# Shaping a nanobody against an archaeal UPF0201 protein

The target is GKC02_04435, a UPF0201 protein from Archaea.

Target sequence, possibly a single domain: MPQVTVRVSCFPTEDPEKVKQAILNIFPGSAFEKGETGYFAKTTSLERFKEVLRDLRILDTARTRLLKGREGNRTAFALNKQVAYVGKVSFVEERLALGSIDVVIDDVELGAVIDDIAPKTVDGEIP

Starting nanobody: QVQLQESGGGLVQAGGSLRLSCAASGSSFRDYRVGWYRQAPGKEREFVAAITFNGITNYADSVKGRFTISRDNAKNTVYLQMNSLKPEDTAVYYCAVSDWFKYGPLYWGQGTQVTVSS

Co-folded model of the target and the binder:
């Protein structure tokens, strides 16, 4: 089963419940743990994340980002916090002033997990 | 600032074993990912293995099943147990520390030579 770990900052001026809700919108059922400057969250489910990528029709972008973040049996990528709060996905590169939702997916069969999340498309469609 | 010291390199026959150590001094390893990288002559430095503060391990395909990374938090030390060594494993091995999320190392050790003879 994939291991999904999430780190998100929560600045003193931010509402902790809204920060957590942004995570839960994309990774429902995540278990939270207080971190130094925000939260860590853990789940083994990628089902909602996959649904959102398909609904937004961004599988090619998602696949590129998942492959780019790959090192061995893990991949790392970041999501926009405000976009996640409204239940959507936007990948970010780095250095956001308000921080990001940092995601790492670990799996011994990561290649198959990436193919399941974001299969290769032809003319914007899954073949 | 974190300072890293590798040890345990040397010459070994193919099929043999070595255990590398990476000791850290300075700030705590909390929230850090500690990794081993290697560089053979004329090649780019490549990822070997990494371990996070919470014990999640990651390996390059070329070493999976032969190498084991582990961490001793009490000694602030990370180990790389290398079994079934091949001549292709010959390289300078570097310990490196990076943020848990980002793969780019923040700090590098000086490296330790591993030579595997046939």

The site lies mostly on target strands (Thr5, Arg7, Phe40, Arg74, Ala76, Phe77, Asp102, Val104, Asp106), with helical Gly69 and loop residues Glu71, Gly72, Asn73 and Arg95.

All structures and binding outcomes here are computed predictions, not measurements. Numbering is sequential along each chain, and residues below are the nanobody's unless marked as the target's. Each mutant is made from, and compared with, the template: the best design so far.

## Mutant 1

What does Arg33Asn/Asn58Asp, in binding loops CDR1 and CDR2, do to the starting design?

Prediction: It ranks worse and is dropped. Neither design can be placed reliably on the target, so contacts offer no explanation.

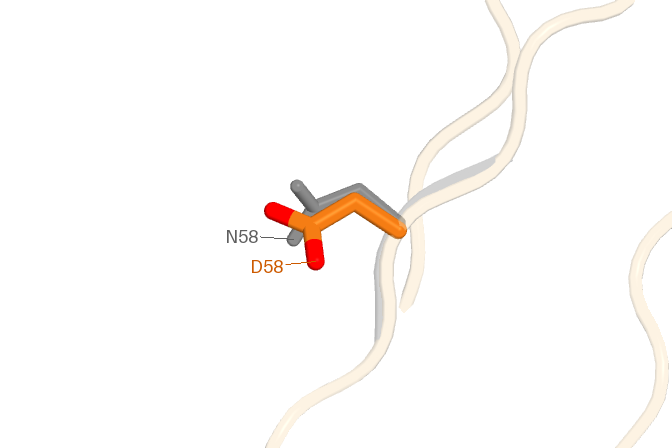
Asn58Asp, with the old binder laid onto the new pose: old side chains are gray, new ones orange, and target residues (none in range here) blue. These views use one predicted model apiece and draw its polar contacts as dashes; a bond that most other predictions lack is treated as absent in the text.

## Mutant 2

What about Phe101Tyr/Tyr103Val, in CDR3?

Prediction: The pair is advantageous and becomes the template. A defined pose emerges, with Tyr101 against target Arg7 and Asp102, and Val103 against target Ala76. A hydroxyl-bearing ring plausibly suits the charged patch and a compact side chain the small nonpolar one, but neither change can be credited alone.

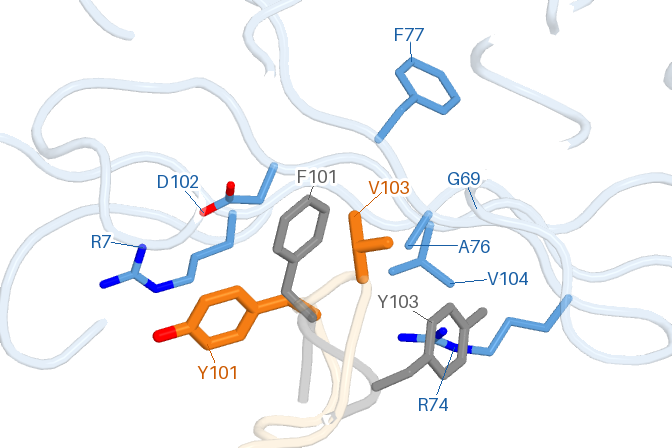
Phe101Tyr/Tyr103Val, with target Arg7, Arg74, Ala76 and Asp102.

## Mutant 3

How do two aromatic rings, Arg33Tyr/Asn58Phe, fare?

Prediction: They rank far worse. In the template, Arg33 forms a salt bridge with target Glu71, and both Arg33 and Asn58 rest against target Arg74. The mutant has no dependable pose, perhaps partly because tyrosine cannot supply that charge pairing.

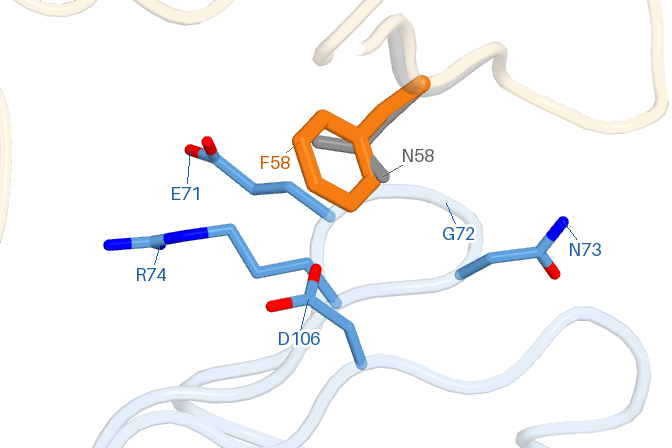
Asn58Phe, laid onto the earlier pose, with target Glu71, Asn73 and Arg74.

## Mutant 4

What follows from Tyr101Asn/Gly104Gln?

Prediction: The pair is severely damaging, and the pose becomes uncertain. Asparagine lacks the ring that lay against target Arg7 and Asp102, although replacing Gly104, which has no lasting contact, may also matter.

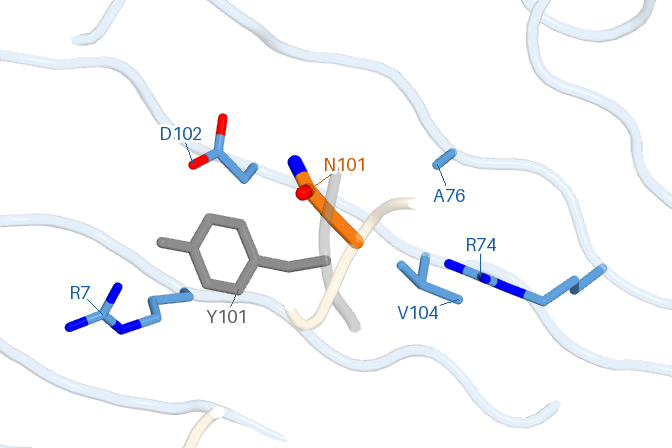
Tyr101Asn, with target Arg7, Arg74 and Asp102.

## Mutant 5

Where does Val103Pro/Leu106Ile rank?

Prediction: Far worse than the template, with no reliable placement. Val103 touched target Ala76, while Leu106 had no regular partner. Proline restricts the backbone and removes its amide hydrogen, which could distort CDR3.

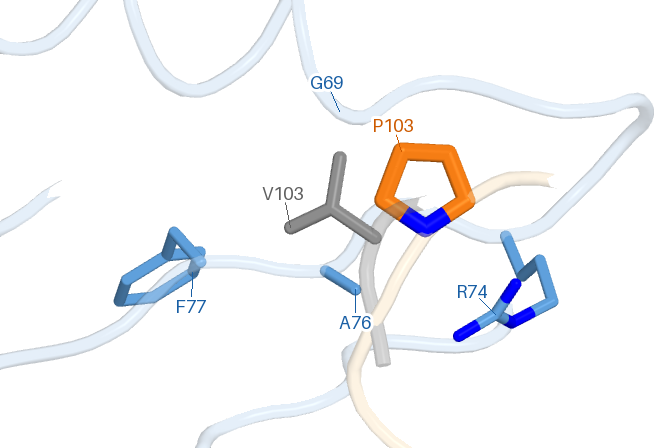
Val103Pro, with target Gly69, Arg74, Ala76 and Phe77.

## Mutant 6

What happens with Gly104Tyr/Pro105Tyr?

Prediction: The mutant ranks worse and loses its defined pose. Neither original residue holds the target, but glycine and proline often shape turns, so two bulky rings may alter the loop.

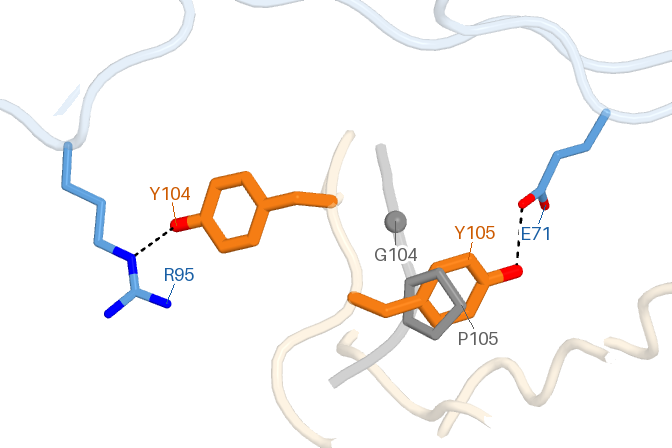
Gly104Tyr/Pro105Tyr, with target Glu71 and Arg95.

## Mutant 7

What does a negative charge in CDR2, Asn54Asp, do?

Prediction: It is damaging, so mutant 2 remains the template. The pose becomes unreliable, yet Asn54 had no consistent contact to lose, leaving the cause unclear.

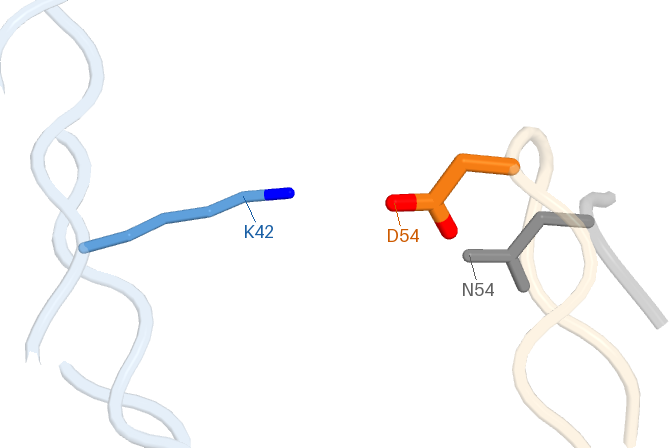
Asn54Asp, with target Lys42.

## Mutant 8

How does Lys102Arg/Leu106Glu compare?

Prediction: It ranks better, and both changes carry forward. Arg102 keeps the backbone hydrogen bond to target Arg74 and now leans on target Arg95, despite their like charges. Glu106 forms a salt bridge with that same arginine, where leucine had no partner, and may offset the repulsion. Their separate contributions are unknown.

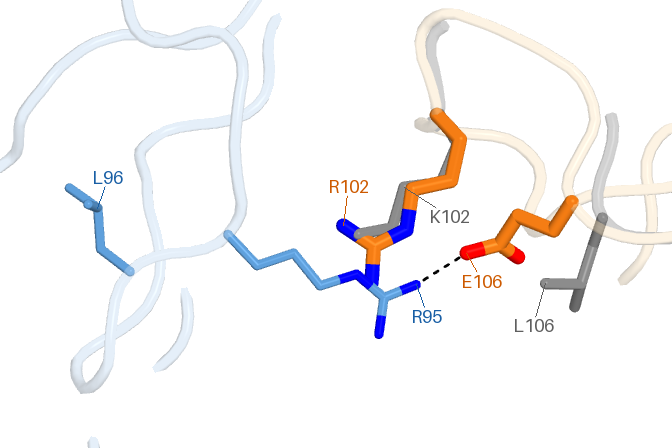
Lys102Arg/Leu106Glu, with target Arg95 and Leu96.

## Mutant 9

How does Asn54Asp behave on this template?

Prediction: It is tolerated, ranking about the same, and is not kept. Neither side chain engages the target consistently. Compared with mutant 7, this suggests that a change's effect depends on the surrounding design.

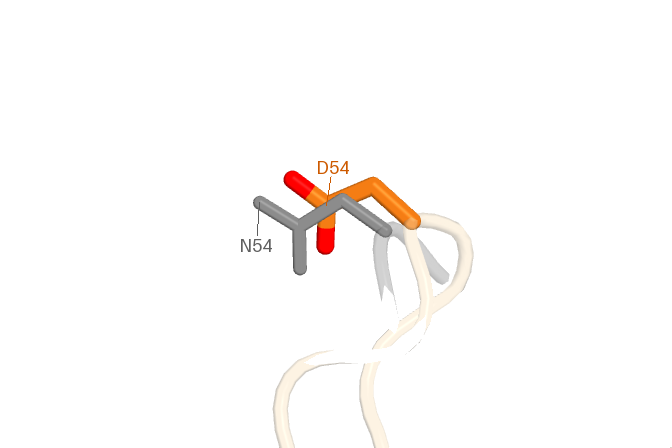
Asn54Asp, with no target residue near enough to draw.

## Mutant 10

What is the effect of Arg33Lys/Trp100Ala?

Prediction: The pair is damaging. Lys33 retains the salt bridge to target Glu71 but leaves target Arg74. Ala100 keeps the backbone hydrogen bond to target Arg74 but loses tryptophan's packing against target Thr5, Arg7, Phe40 and Val104, a likely cost.

The pose also shifts. Asp31 gains a salt bridge to target Arg7, and Asn58 gains hydrogen bonds to the backbone of target Glu71 and Asn73. Meanwhile, Arg102 loses its bond to target Arg74, and Glu106 its bridge to target Arg95.

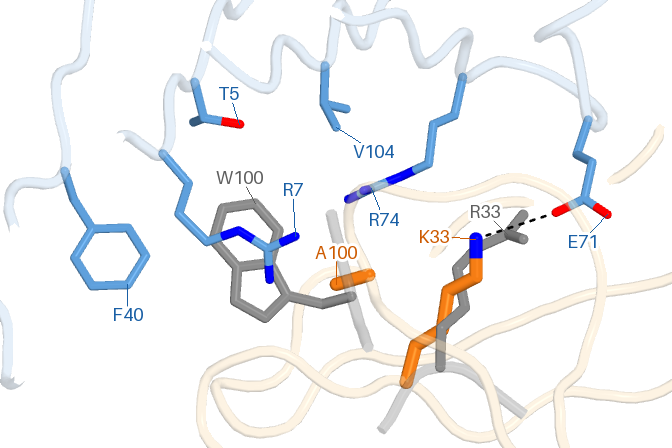
Arg33Lys/Trp100Ala, with target Thr5, Arg7, Phe40, Glu71, Arg74 and Val104.

## Mutant 11

What would you expect from Tyr101Glu/Arg102Leu?

Prediction: It ranks far worse, without a trustworthy pose. Glutamate replaces the ring beside target Arg7 and Asp102, and the aspartate may repel it. Leucine replaces the arginine lying against target Arg95, so either change could be responsible.

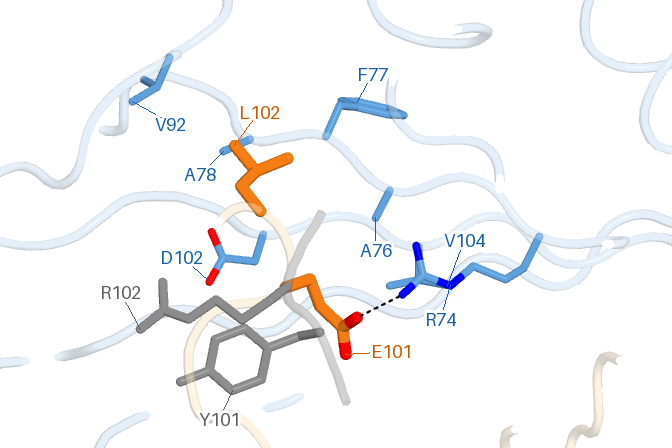
Tyr101Glu/Arg102Leu, with target Arg74, Ala76 and Asp102.

## Mutant 12

Does one extra methylene group, Asp99Glu, matter?

Prediction: It is advantageous, and Glu99 joins the template. Neither residue keeps a contact with the target, so contacts do not explain the gain. An effect on CDR3's shape is possible.

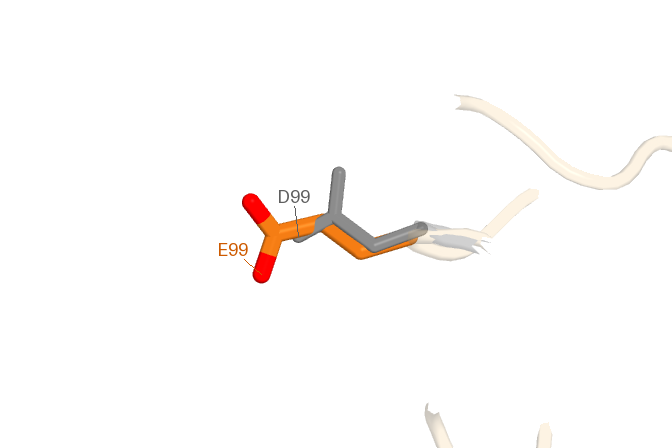
Asp99Glu, with no target residue in drawing range.

## Mutant 13

What does Gly104Lys do?

Prediction: This single change is severely damaging and leaves the placement uncertain. Gly104 has no stable target contact, so its value may lie in its small size or backbone freedom, which would also fit mutants 4 and 6.

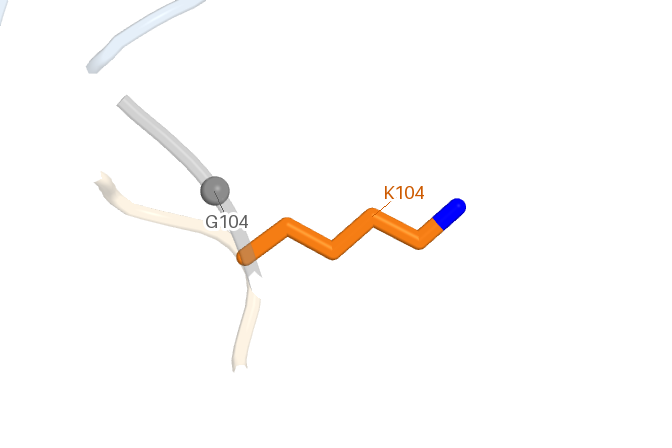
Gly104Lys, with no target residue near enough to show.

## Mutant 14

And the combination Tyr59Asn/Gly104Lys?

Prediction: It also ranks far worse, with no clear pose. Tyr59, in CDR2, only grazes target Gly72, and Gly104Lys alone could account for the decline.

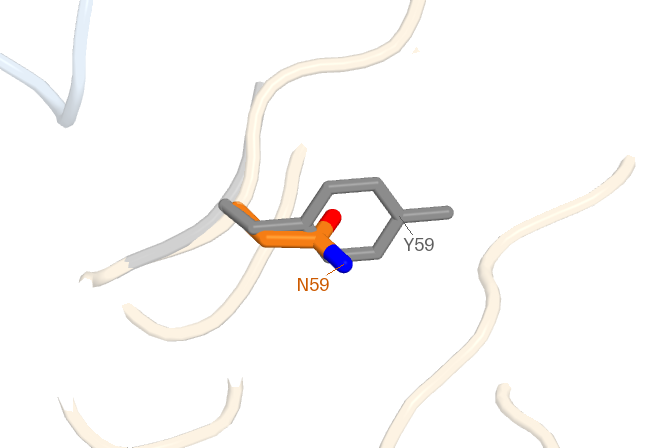
Tyr59Asn, laid onto the earlier pose, with no target residue in range.

## Mutant 15

How does Phe29Leu/Gly104Lys fare?

Prediction: The pair is strongly damaging, although a pose survives. Neither position holds the target before or after, but Tyr101 loses a hydrogen bond that it makes to target Arg7 in the current template. Replacing the glycine is again the likely problem.

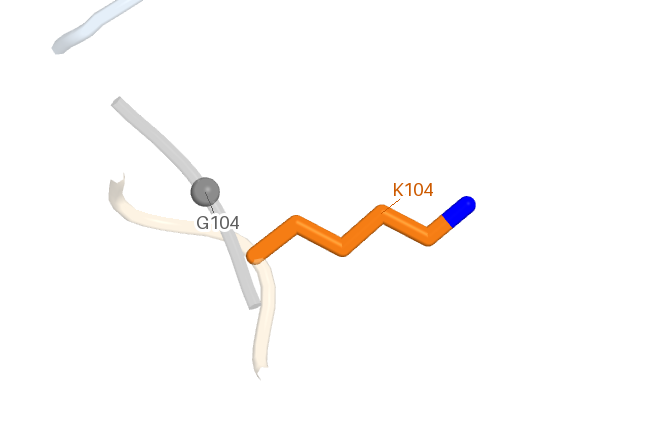
Gly104Lys, with no target residue close enough to appear.

## Mutant 16

What comes of a slightly larger side chain, Val103Leu?

Prediction: It ranks far worse. Leucine still meets target Ala76 and also reaches target Phe77, so lost contact is not the explanation. This spot may prefer valine's shorter, beta-branched shape, which proline also lacks.

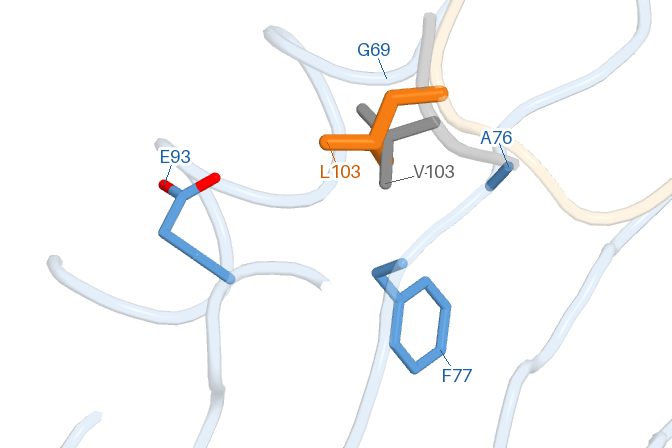
Val103Leu, with target Gly69, Ala76, Phe77 and Glu93.

## Mutant 17

With Glu99 in place, what does Asn54Asp do?

Prediction: It is tolerated, ranking about level, and the template stays. Position 54 still has no regular partner. Asn58 gains a hydrogen bond to the backbone of target Asn73, while Tyr101 loses its bond to target Arg7.

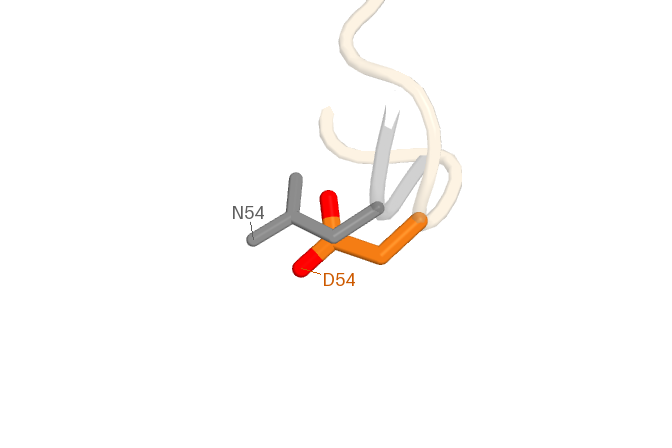
Asn54Asp, with no target residue within drawing distance.

## Mutant 18

Where does Arg30Ser/Tyr59Asn land?

Prediction: It ranks worse and is dropped. Position 30 makes no lasting contact either way, and position 59 still just brushes target Gly72. Asn58 and Tyr101 gain and lose the same hydrogen bonds as in the tolerated mutant 17, so contacts leave this decline unexplained.

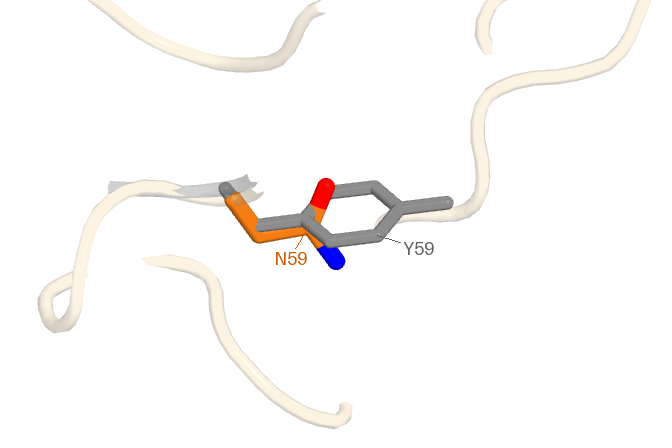
Tyr59Asn, with no target residue near enough to draw.

## What does this target want from a binder?

The best design is mutant 12, carrying Asp99Glu/Phe101Tyr/Lys102Arg/Tyr103Val/Leu106Glu, all in CDR3. It ranks far better than the start, and its interface is predicted with moderate confidence.

Final sequence: QVQLQESGGGLVQAGGSLRLSCAASGSSFRDYRVGWYRQAPGKEREFVAAITFNGITNYADSVKGRFTISRDNAKNTVYLQMNSLKPEDTAVYYCAVSEWYRVGPEYWGQGTQVTVSS

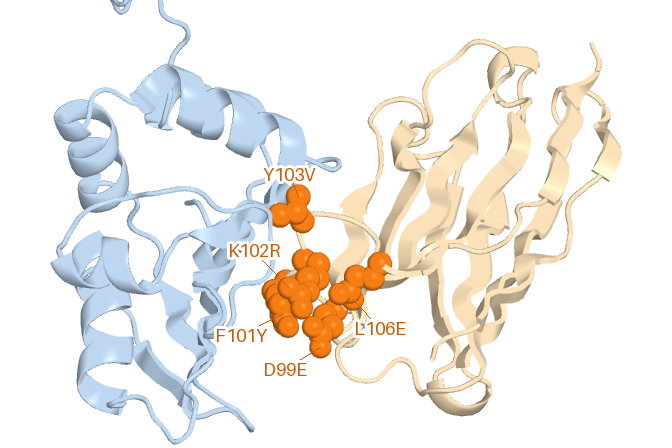
The final complex, with the target pale blue, the nanobody pale orange, and side chains that differ from the start as orange spheres.

The predictions favor a CDR3 lying against the target's strands. They point to a large aromatic, Trp100, over target Thr5, Arg7, Phe40 and Val104; a polar aromatic, Tyr101, against target Arg7 and Asp102; and a compact Val103 on target Ala76. Trp100 and Arg102 add backbone hydrogen bonds to target Arg74.

Outside CDR3, they favor a positive side chain at position 33 to pair with target Glu71. Framework residues Tyr37 and Phe47 also press against that glutamate, and Tyr37 hydrogen-bonds to it.

Glu99 and the Arg102/Glu106 pair are favored for less certain reasons: Glu99 has no consistent contact, and the bridge from Glu106 to target Arg95 is not among the final model's contacts.

The predictions argue most directly against enlarging Val103 to leucine or replacing Gly104 with lysine. Paired changes also caution against other replacements at those positions, losing the rings at 100 and 101, or removing the charge at 33.